# Mutations in a minibinder directed at an NYN domain-containing protein

The target was an NYN domain-containing protein from an unclassified Aliiglaciecola, and the sequence used may represent a single domain of it. Its site was a largely helical surface on which hydrophobic side chains lay among acidic and basic ones.

Target sequence: MQNKEKNIGVFVDVQNVYYTCRQAYHKQFNYRKLWQELTYRGNIVVANAYAIARQDDQQIKFQDALRHIGFEVKLKPFIQRSDGSAKGDWDVGITVDMIDQSPLLDEIILLSGDGDFAVLMGYIKSKYQVSTQVYSVPQLTAKTLSDCVDIYHPIEANSSFLK

Starting binder sequence: MTIEEAVRRFIRFFKKNPDASDEAIKARALAELERVIPDEEVKKLAAFLLLSFAKENPDSDFEEVAEQAKRYLDLLLQ

On the target, Val92, Thr95, Val96, Ile99, Val119, Leu120 and Tyr123 formed a mostly nonpolar patch, accompanied by Asp89, Asp91, Asp100, Asp116, Lys76 and Lys127. The 78-residue binder met this surface mainly through helices 3 and 4. All structures and binding outcomes described here came from a structure prediction model, and none was measured experimentally. Each round mutated the baseline, meaning the best design so far, and was judged against it.

## Round 1: L49N/E56L

Both mutations lay in binder helix 3. Leu49 had rested on target Val92 and Thr95. Glu56 had formed a salt bridge with target Lys76, contacted Asp89 and Val92, and hydrogen-bonded to the backbone of Asp91 and Val92.

The pair was predicted to weaken binding greatly, and the variant could not be placed reliably on the target. A polar amide on a nonpolar patch, the loss of the carboxylate, or both could have been responsible.

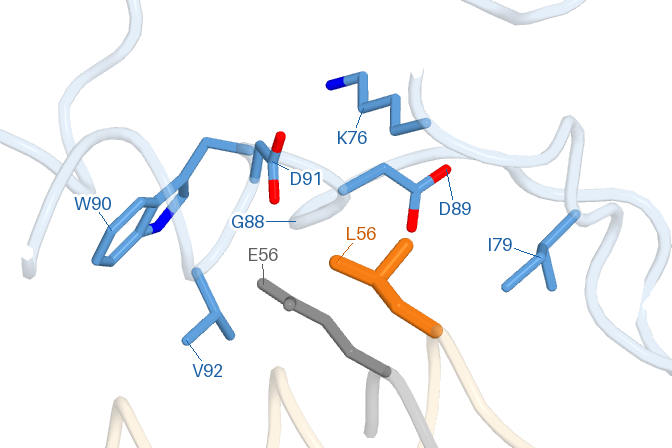
E56L is shown near target Lys76, Asp89, Asp91 and Val92, with the old side chain in gray, the new one in orange and target residues in blue. The close-ups each come from a single predicted structure, whose polar contacts are dashed; the description keeps to bonds found in a majority of the models.

## Round 2: F53Y/E56R

Binder Phe53, which lay against target Val92, gained a hydroxyl, while Glu56, the partner of target Lys76, had its charge reversed. The result was a far poorer predicted binder with no dependable binding geometry. Repulsion between arginine and the target lysine was a plausible cause, although the tyrosine may have contributed.

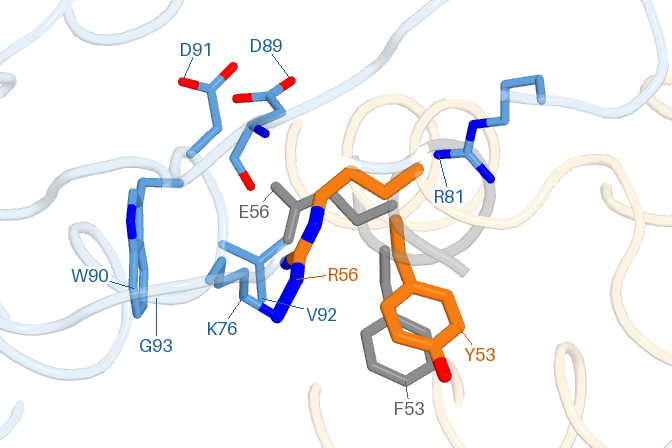
F53Y and E56R are shown with target Lys76, Arg81, Asp89 and Val92.

## Round 3: L45K

Lysine replaced Leu45 of binder helix 3, which had nestled against target Val119, Leu120 and Tyr123. This single mutation was predicted to weaken binding severely, and no trustworthy complex emerged. Burying a charge among these side chains would cost it its surrounding water without supplying a partner, which probably explained the loss.

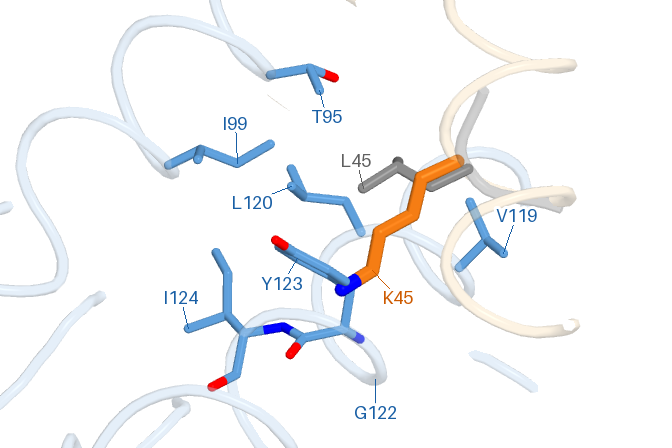
L45K is overlaid on the baseline pose beside target Val119, Leu120 and Tyr123.

## Round 4: D22W/E41S

Asp22, in binder helix 2, had made no lasting contact with the target, whereas Glu41, in helix 3, had hydrogen-bonded to target Ser126. Changing them to tryptophan and serine gave a poorer predicted binder. Trp22 also found no regular partner, and Ser41 only grazed target Ser126. The shorter serine may have lacked the necessary reach, but an indirect effect of the tryptophan could not be excluded.

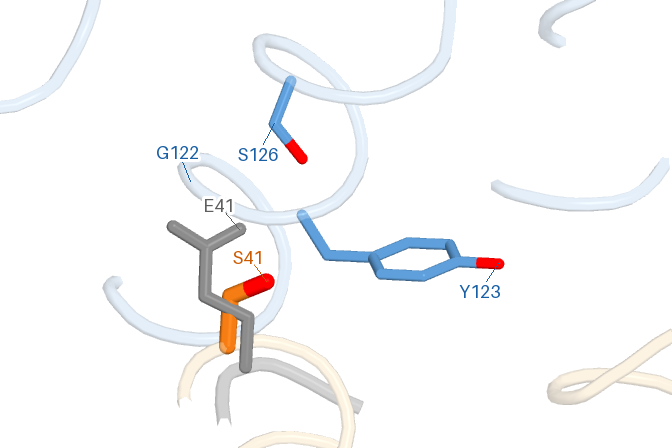
E41S is shown with target Gly122, Tyr123 and Ser126.

## Round 5: E56A/Y72L

Alanine replaced the salt-bridging binder Glu56, and leucine replaced Tyr72, which extended from helix 4 onto target Val92 and Val96. Together they were predicted to weaken binding. Ala56 merely brushed target Lys87, while Leu72 kept target Val92 but lost Val96. Both polar and nonpolar contacts had thinned, and either loss might have mattered.

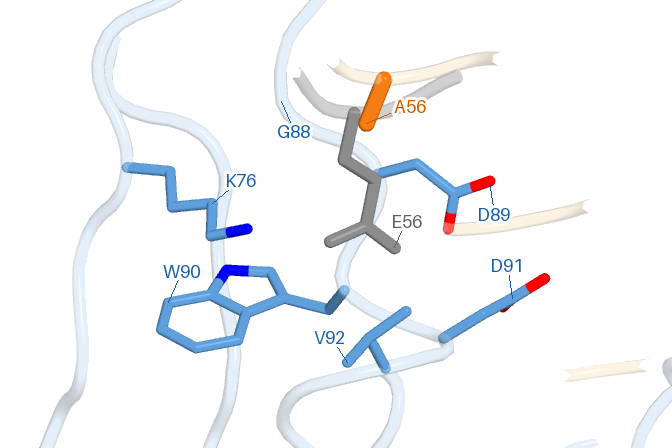
E56A is shown with target Lys76, Asp89, Asp91 and Val92.

## Round 6: L45F/S52Y

Aromatic rings were introduced at binder Leu45, which sat against target Val119, Leu120 and Tyr123, and at Ser52, a helix 3 residue in light contact with target Asp91 and Val92. The variant was a much poorer predicted binder, and its position on the target was uncertain. Either ring might have crowded the interface and kept the helix from seating.

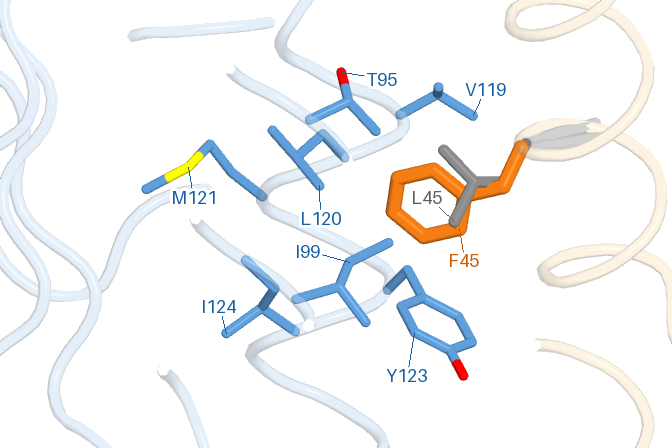
L45F is overlaid on the baseline pose among target Thr95, Ile99, Val119, Leu120 and Tyr123.

## Round 7: F48L/E56Q

Phe48 of binder helix 3, which covered target Asp91, Asp116 and Val119, became leucine, and Glu56, opposite target Lys76, became its neutral amide. Binding was predicted to weaken sharply, with no well-defined arrangement of the two chains. A smaller packing surface and a missing negative charge were both reasonable explanations.

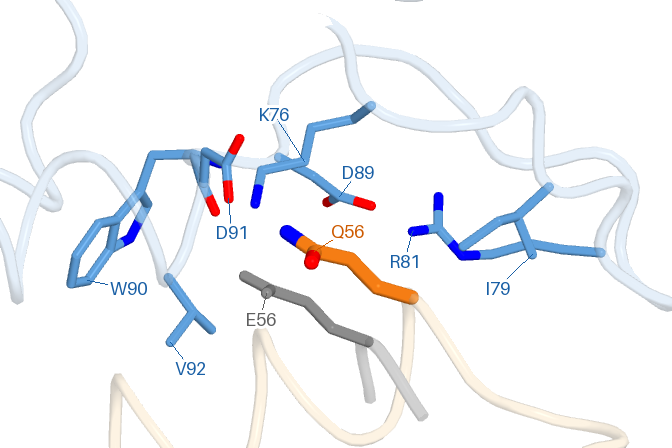
E56Q is shown with target Lys76, Asp89, Asp91 and Val92.

## Round 8: E41L/S52K

With the starting design still the baseline, leucine replaced binder Glu41, the hydrogen-bond partner of target Ser126, and lysine replaced Ser52, which skimmed target Asp91 and Val92. These mutations were predicted to strengthen binding, and both were carried forward.

Leu41 settled against target Gly122 and Tyr123, while Lys52 formed salt bridges with target Asp89, Asp91 and Asp116. Binder Glu56 gave up its packing against target Asp89 and its hydrogen bond to the Val92 backbone. The gain probably came from a wider hydrophobic contact, a positive charge within an acidic cluster, or both.

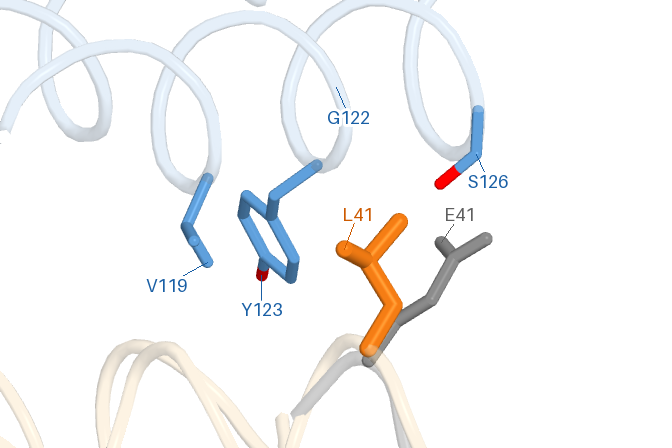
E41L is shown with target Val119, Gly122, Tyr123 and Ser126.

## Round 9: I3H

Histidine was substituted for Ile3, a residue of binder helix 1 without persistent target contacts. The variant was a better predicted binder and became the baseline. His3 did not engage the target either, so the contacts offered no explanation.

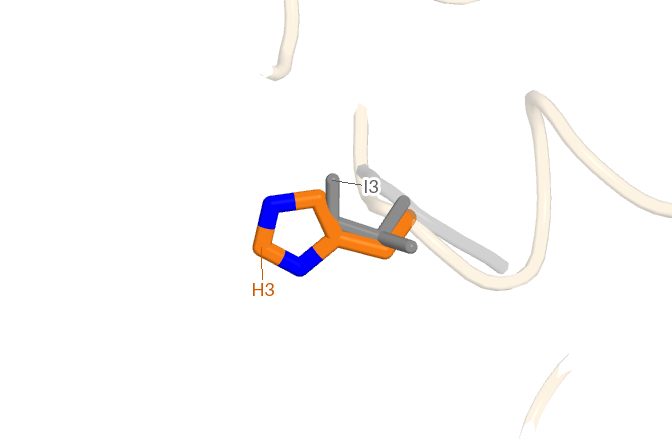
I3H is shown with no target residue near enough to be drawn.

## Round 10: L76I/Q78R

Leu76, in binder helix 4, had leaned on target Tyr123 and made backbone hydrogen bonds to Tyr123 and Lys127. The binder's terminal Gln78 had also bonded to target Lys127 through its backbone. Replacing them with isoleucine and arginine was predicted to strengthen binding, and both mutations entered the baseline.

Ile76 preserved the contacts of the leucine, whereas Arg78 exchanged the hydrogen bond for a salt bridge with target Asp100. The new charge pair offered a plausible explanation, although neither mutation was examined alone.

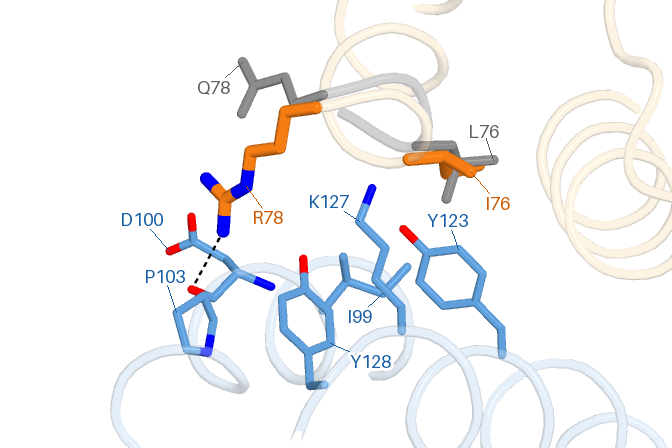
L76I and Q78R are shown with target Asp100, Tyr123 and Lys127.

## Round 11: M1P/K44R

Binder Met1, which had no stable target contact, became proline, and Lys44, which just reached target Val119 from helix 3, became arginine. Predicted binding was essentially unchanged, and the baseline was kept. Both new residues remained as peripheral as the old, which probably accounted for the tolerance. Binder Lys52 regained a salt bridge to target Asp89 that had lapsed in the baseline, without evident benefit.

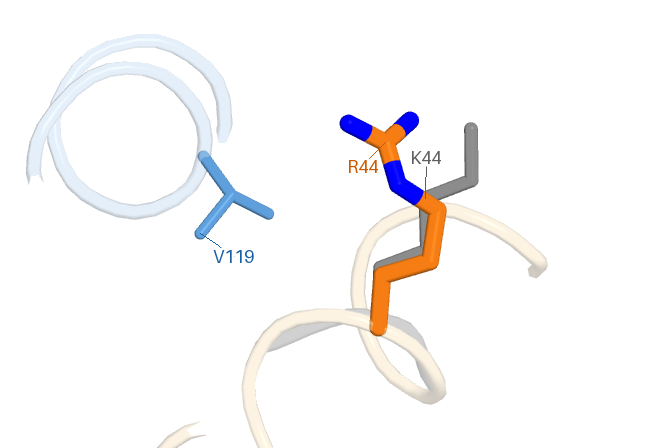
K44R is shown with target Val119.

## Round 12: F48L/Y72F

Binder Phe48, now lying over target Asp91 and Asp116, was changed to leucine, while Tyr72, on target Val92 and Val96, lost its hydroxyl. A far poorer predicted binder resulted. Leu48 retained only target Asp116, Phe72 scarcely reached the two valines, and binder Ile76 lost its backbone hydrogen bond to target Lys127. Looser packing by either helix could have underlain the decline.

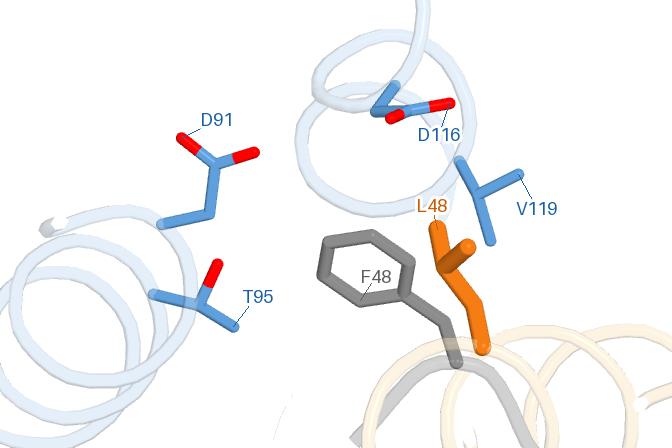
F48L is shown with target Asp91, Thr95, Asp116 and Val119.

## Round 13: E56L/R78F

Hydrophobic residues replaced binder Glu56 and Arg78, the respective salt-bridge partners of target Lys76 and Asp100. The combination was predicted to weaken binding greatly. Leu56 touched only target Val92, and Phe78 had no consistent contact. Elsewhere, binder Leu49 left target Val92, and binder Ile76 lost its bond to target Lys127. Nonpolar bulk apparently could not substitute for one or both charge pairs.

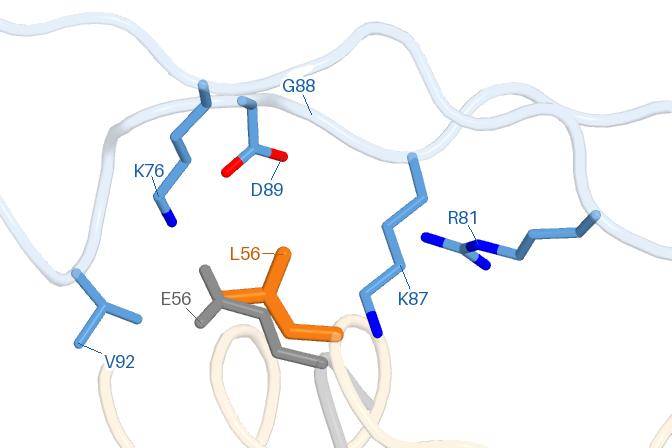
E56L is shown with target Lys76, Arg81, Asp89 and Val92.

## Round 14: E56Q/Y72F

This round neutralized binder Glu56, which paired with target Lys76 but also lay near the like-charged Asp89, and removed the hydroxyl from binder Tyr72, above target Val92 and Val96. The variant was a much poorer predicted binder.

Gln56 hydrogen-bonded to the backbone of target Asp89 in place of the salt bridge. Phe72 kept both valines, but binder Ile76 lost its bond to target Lys127. Any relief of charge repulsion seemed to have been outweighed by the missing bridge or hydroxyl.

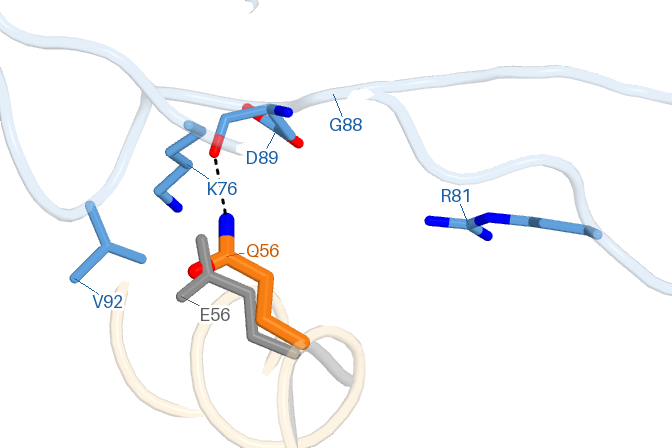
E56Q is shown with target Lys76, Arg81, Asp89 and Val92.

## Round 15: Y72F

Binder Tyr72, in contact with target Val92 and Val96, was changed to phenylalanine on its own. The mutation was predicted to weaken binding severely. The ring still met both valines, yet binder Ile76 lost its packing against target Tyr123 and its hydrogen bond to Lys127.

The hydroxyl may have helped to position helix 4, although no hydrogen bond from it to the target was evident. Y72F could therefore have sufficed for the losses in rounds 12 and 14, leaving the effects of F48L and E56Q unresolved.

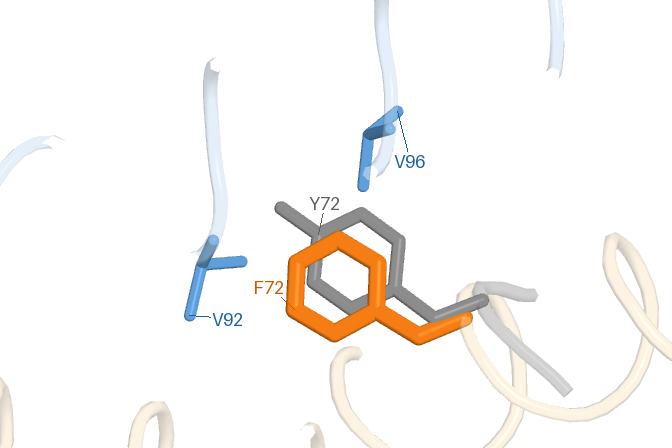
Y72F is shown with target Val92 and Val96.

## Round 16: F53E

Glutamate replaced binder Phe53, which by now made only glancing contact with target Val92. This produced a far poorer predicted binder. Glu53 had no lasting target contact, binder Leu41 separated from target Gly122 and Tyr123, and binder Glu56 came away from target Val92. Such dispersed changes suggested that the ring had supported the placement of helix 3, or that another negative charge was unfavorable near the target's aspartates.

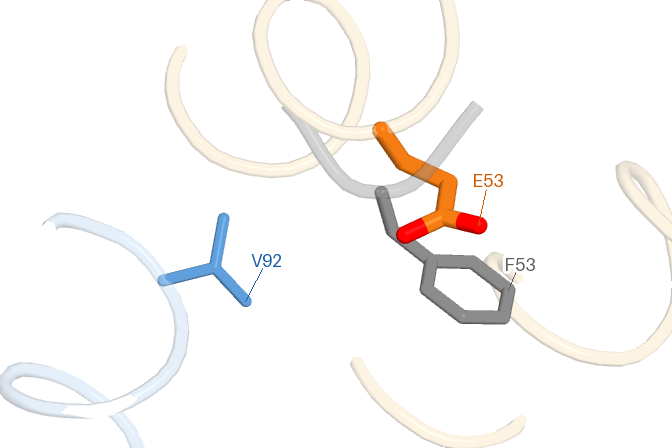
F53E is shown with target Val92.

## Round 17: L45E/K52R

Binder Leu45, set against target Val119, Leu120 and Tyr123, became glutamate, and Lys52, bridging target Asp91 and Asp116, became arginine. Binding was predicted to weaken drastically, and the variant had no reliable placement. As with L45K, a charge in the hydrophobic patch was the likely difficulty, though the effect of the bulkier arginine remained unknown.

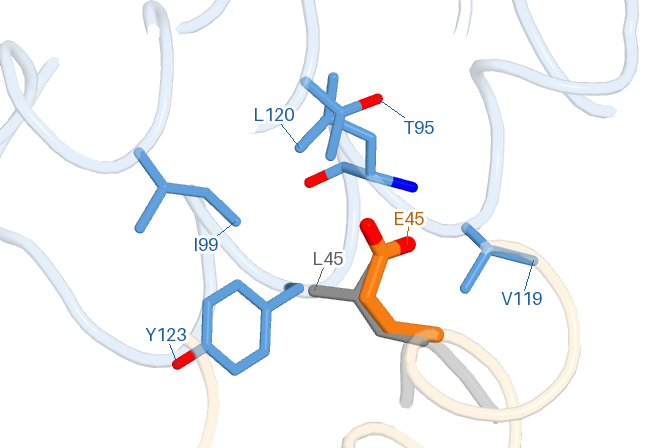
L45E is shown with target Thr95, Ile99, Val119, Leu120 and Tyr123.

## The final design: I3H/E41L/S52K/L76I/Q78R

The baseline established in round 10 was the best design overall and a far better predicted binder than the starting sequence. Its interface was modelled with confidence.

Final binder sequence: MTHEEAVRRFIRFFKKNPDASDEAIKARALAELERVIPDELVKKLAAFLLLKFAKENPDSDFEEVAEQAKRYLDLILR

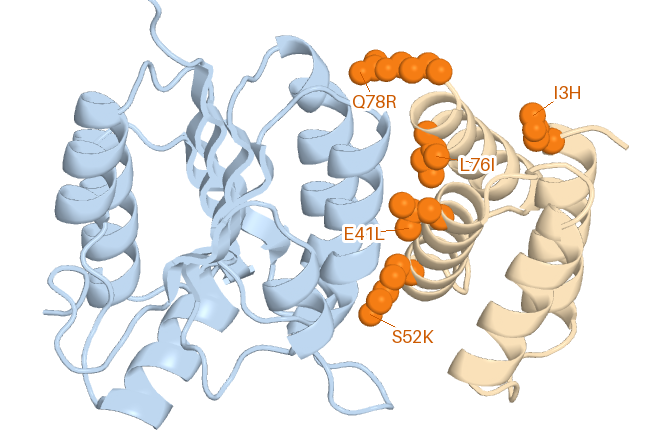
The whole final complex is shown with the target in pale blue, the binder in pale orange and the side chains that differ from the start as orange spheres.

## What the target wanted from a binder

The predictions favored a hydrophobic face on binder helix 3, with Leu41, Val42 and Leu45 gathered around target Tyr123, Leu49 on target Val92 and Thr95, and the Phe48 ring over target Asp91 and Asp116. On helix 4, they favored Tyr72, with its hydroxyl, over target Val92 and Val96. Binder Leu75 and Ile76 extended this face to target Ile99 and Tyr123.

The favored design also matched three charged features, placing binder Lys52 at target Asp91 and Asp116, binder Glu56 at target Lys76, and binder Arg78 at target Asp100. Support for these came only from paired mutations, although every variant lacking Glu56 was a poorer predicted binder. Away from the interface, binder His3 was favored for reasons that remained unclear.

The clearest changes to avoid were a charge at binder position 45, phenylalanine in place of Tyr72, and an acidic residue in place of Phe53. Less directly, the predictions argued against aromatic bulk at 45 or 52, a smaller residue at 48 and a polar one at 49. Overall, they favored closely fitted nonpolar side chains on the hydrophobic patch, flanked by charges complementary to the target's own.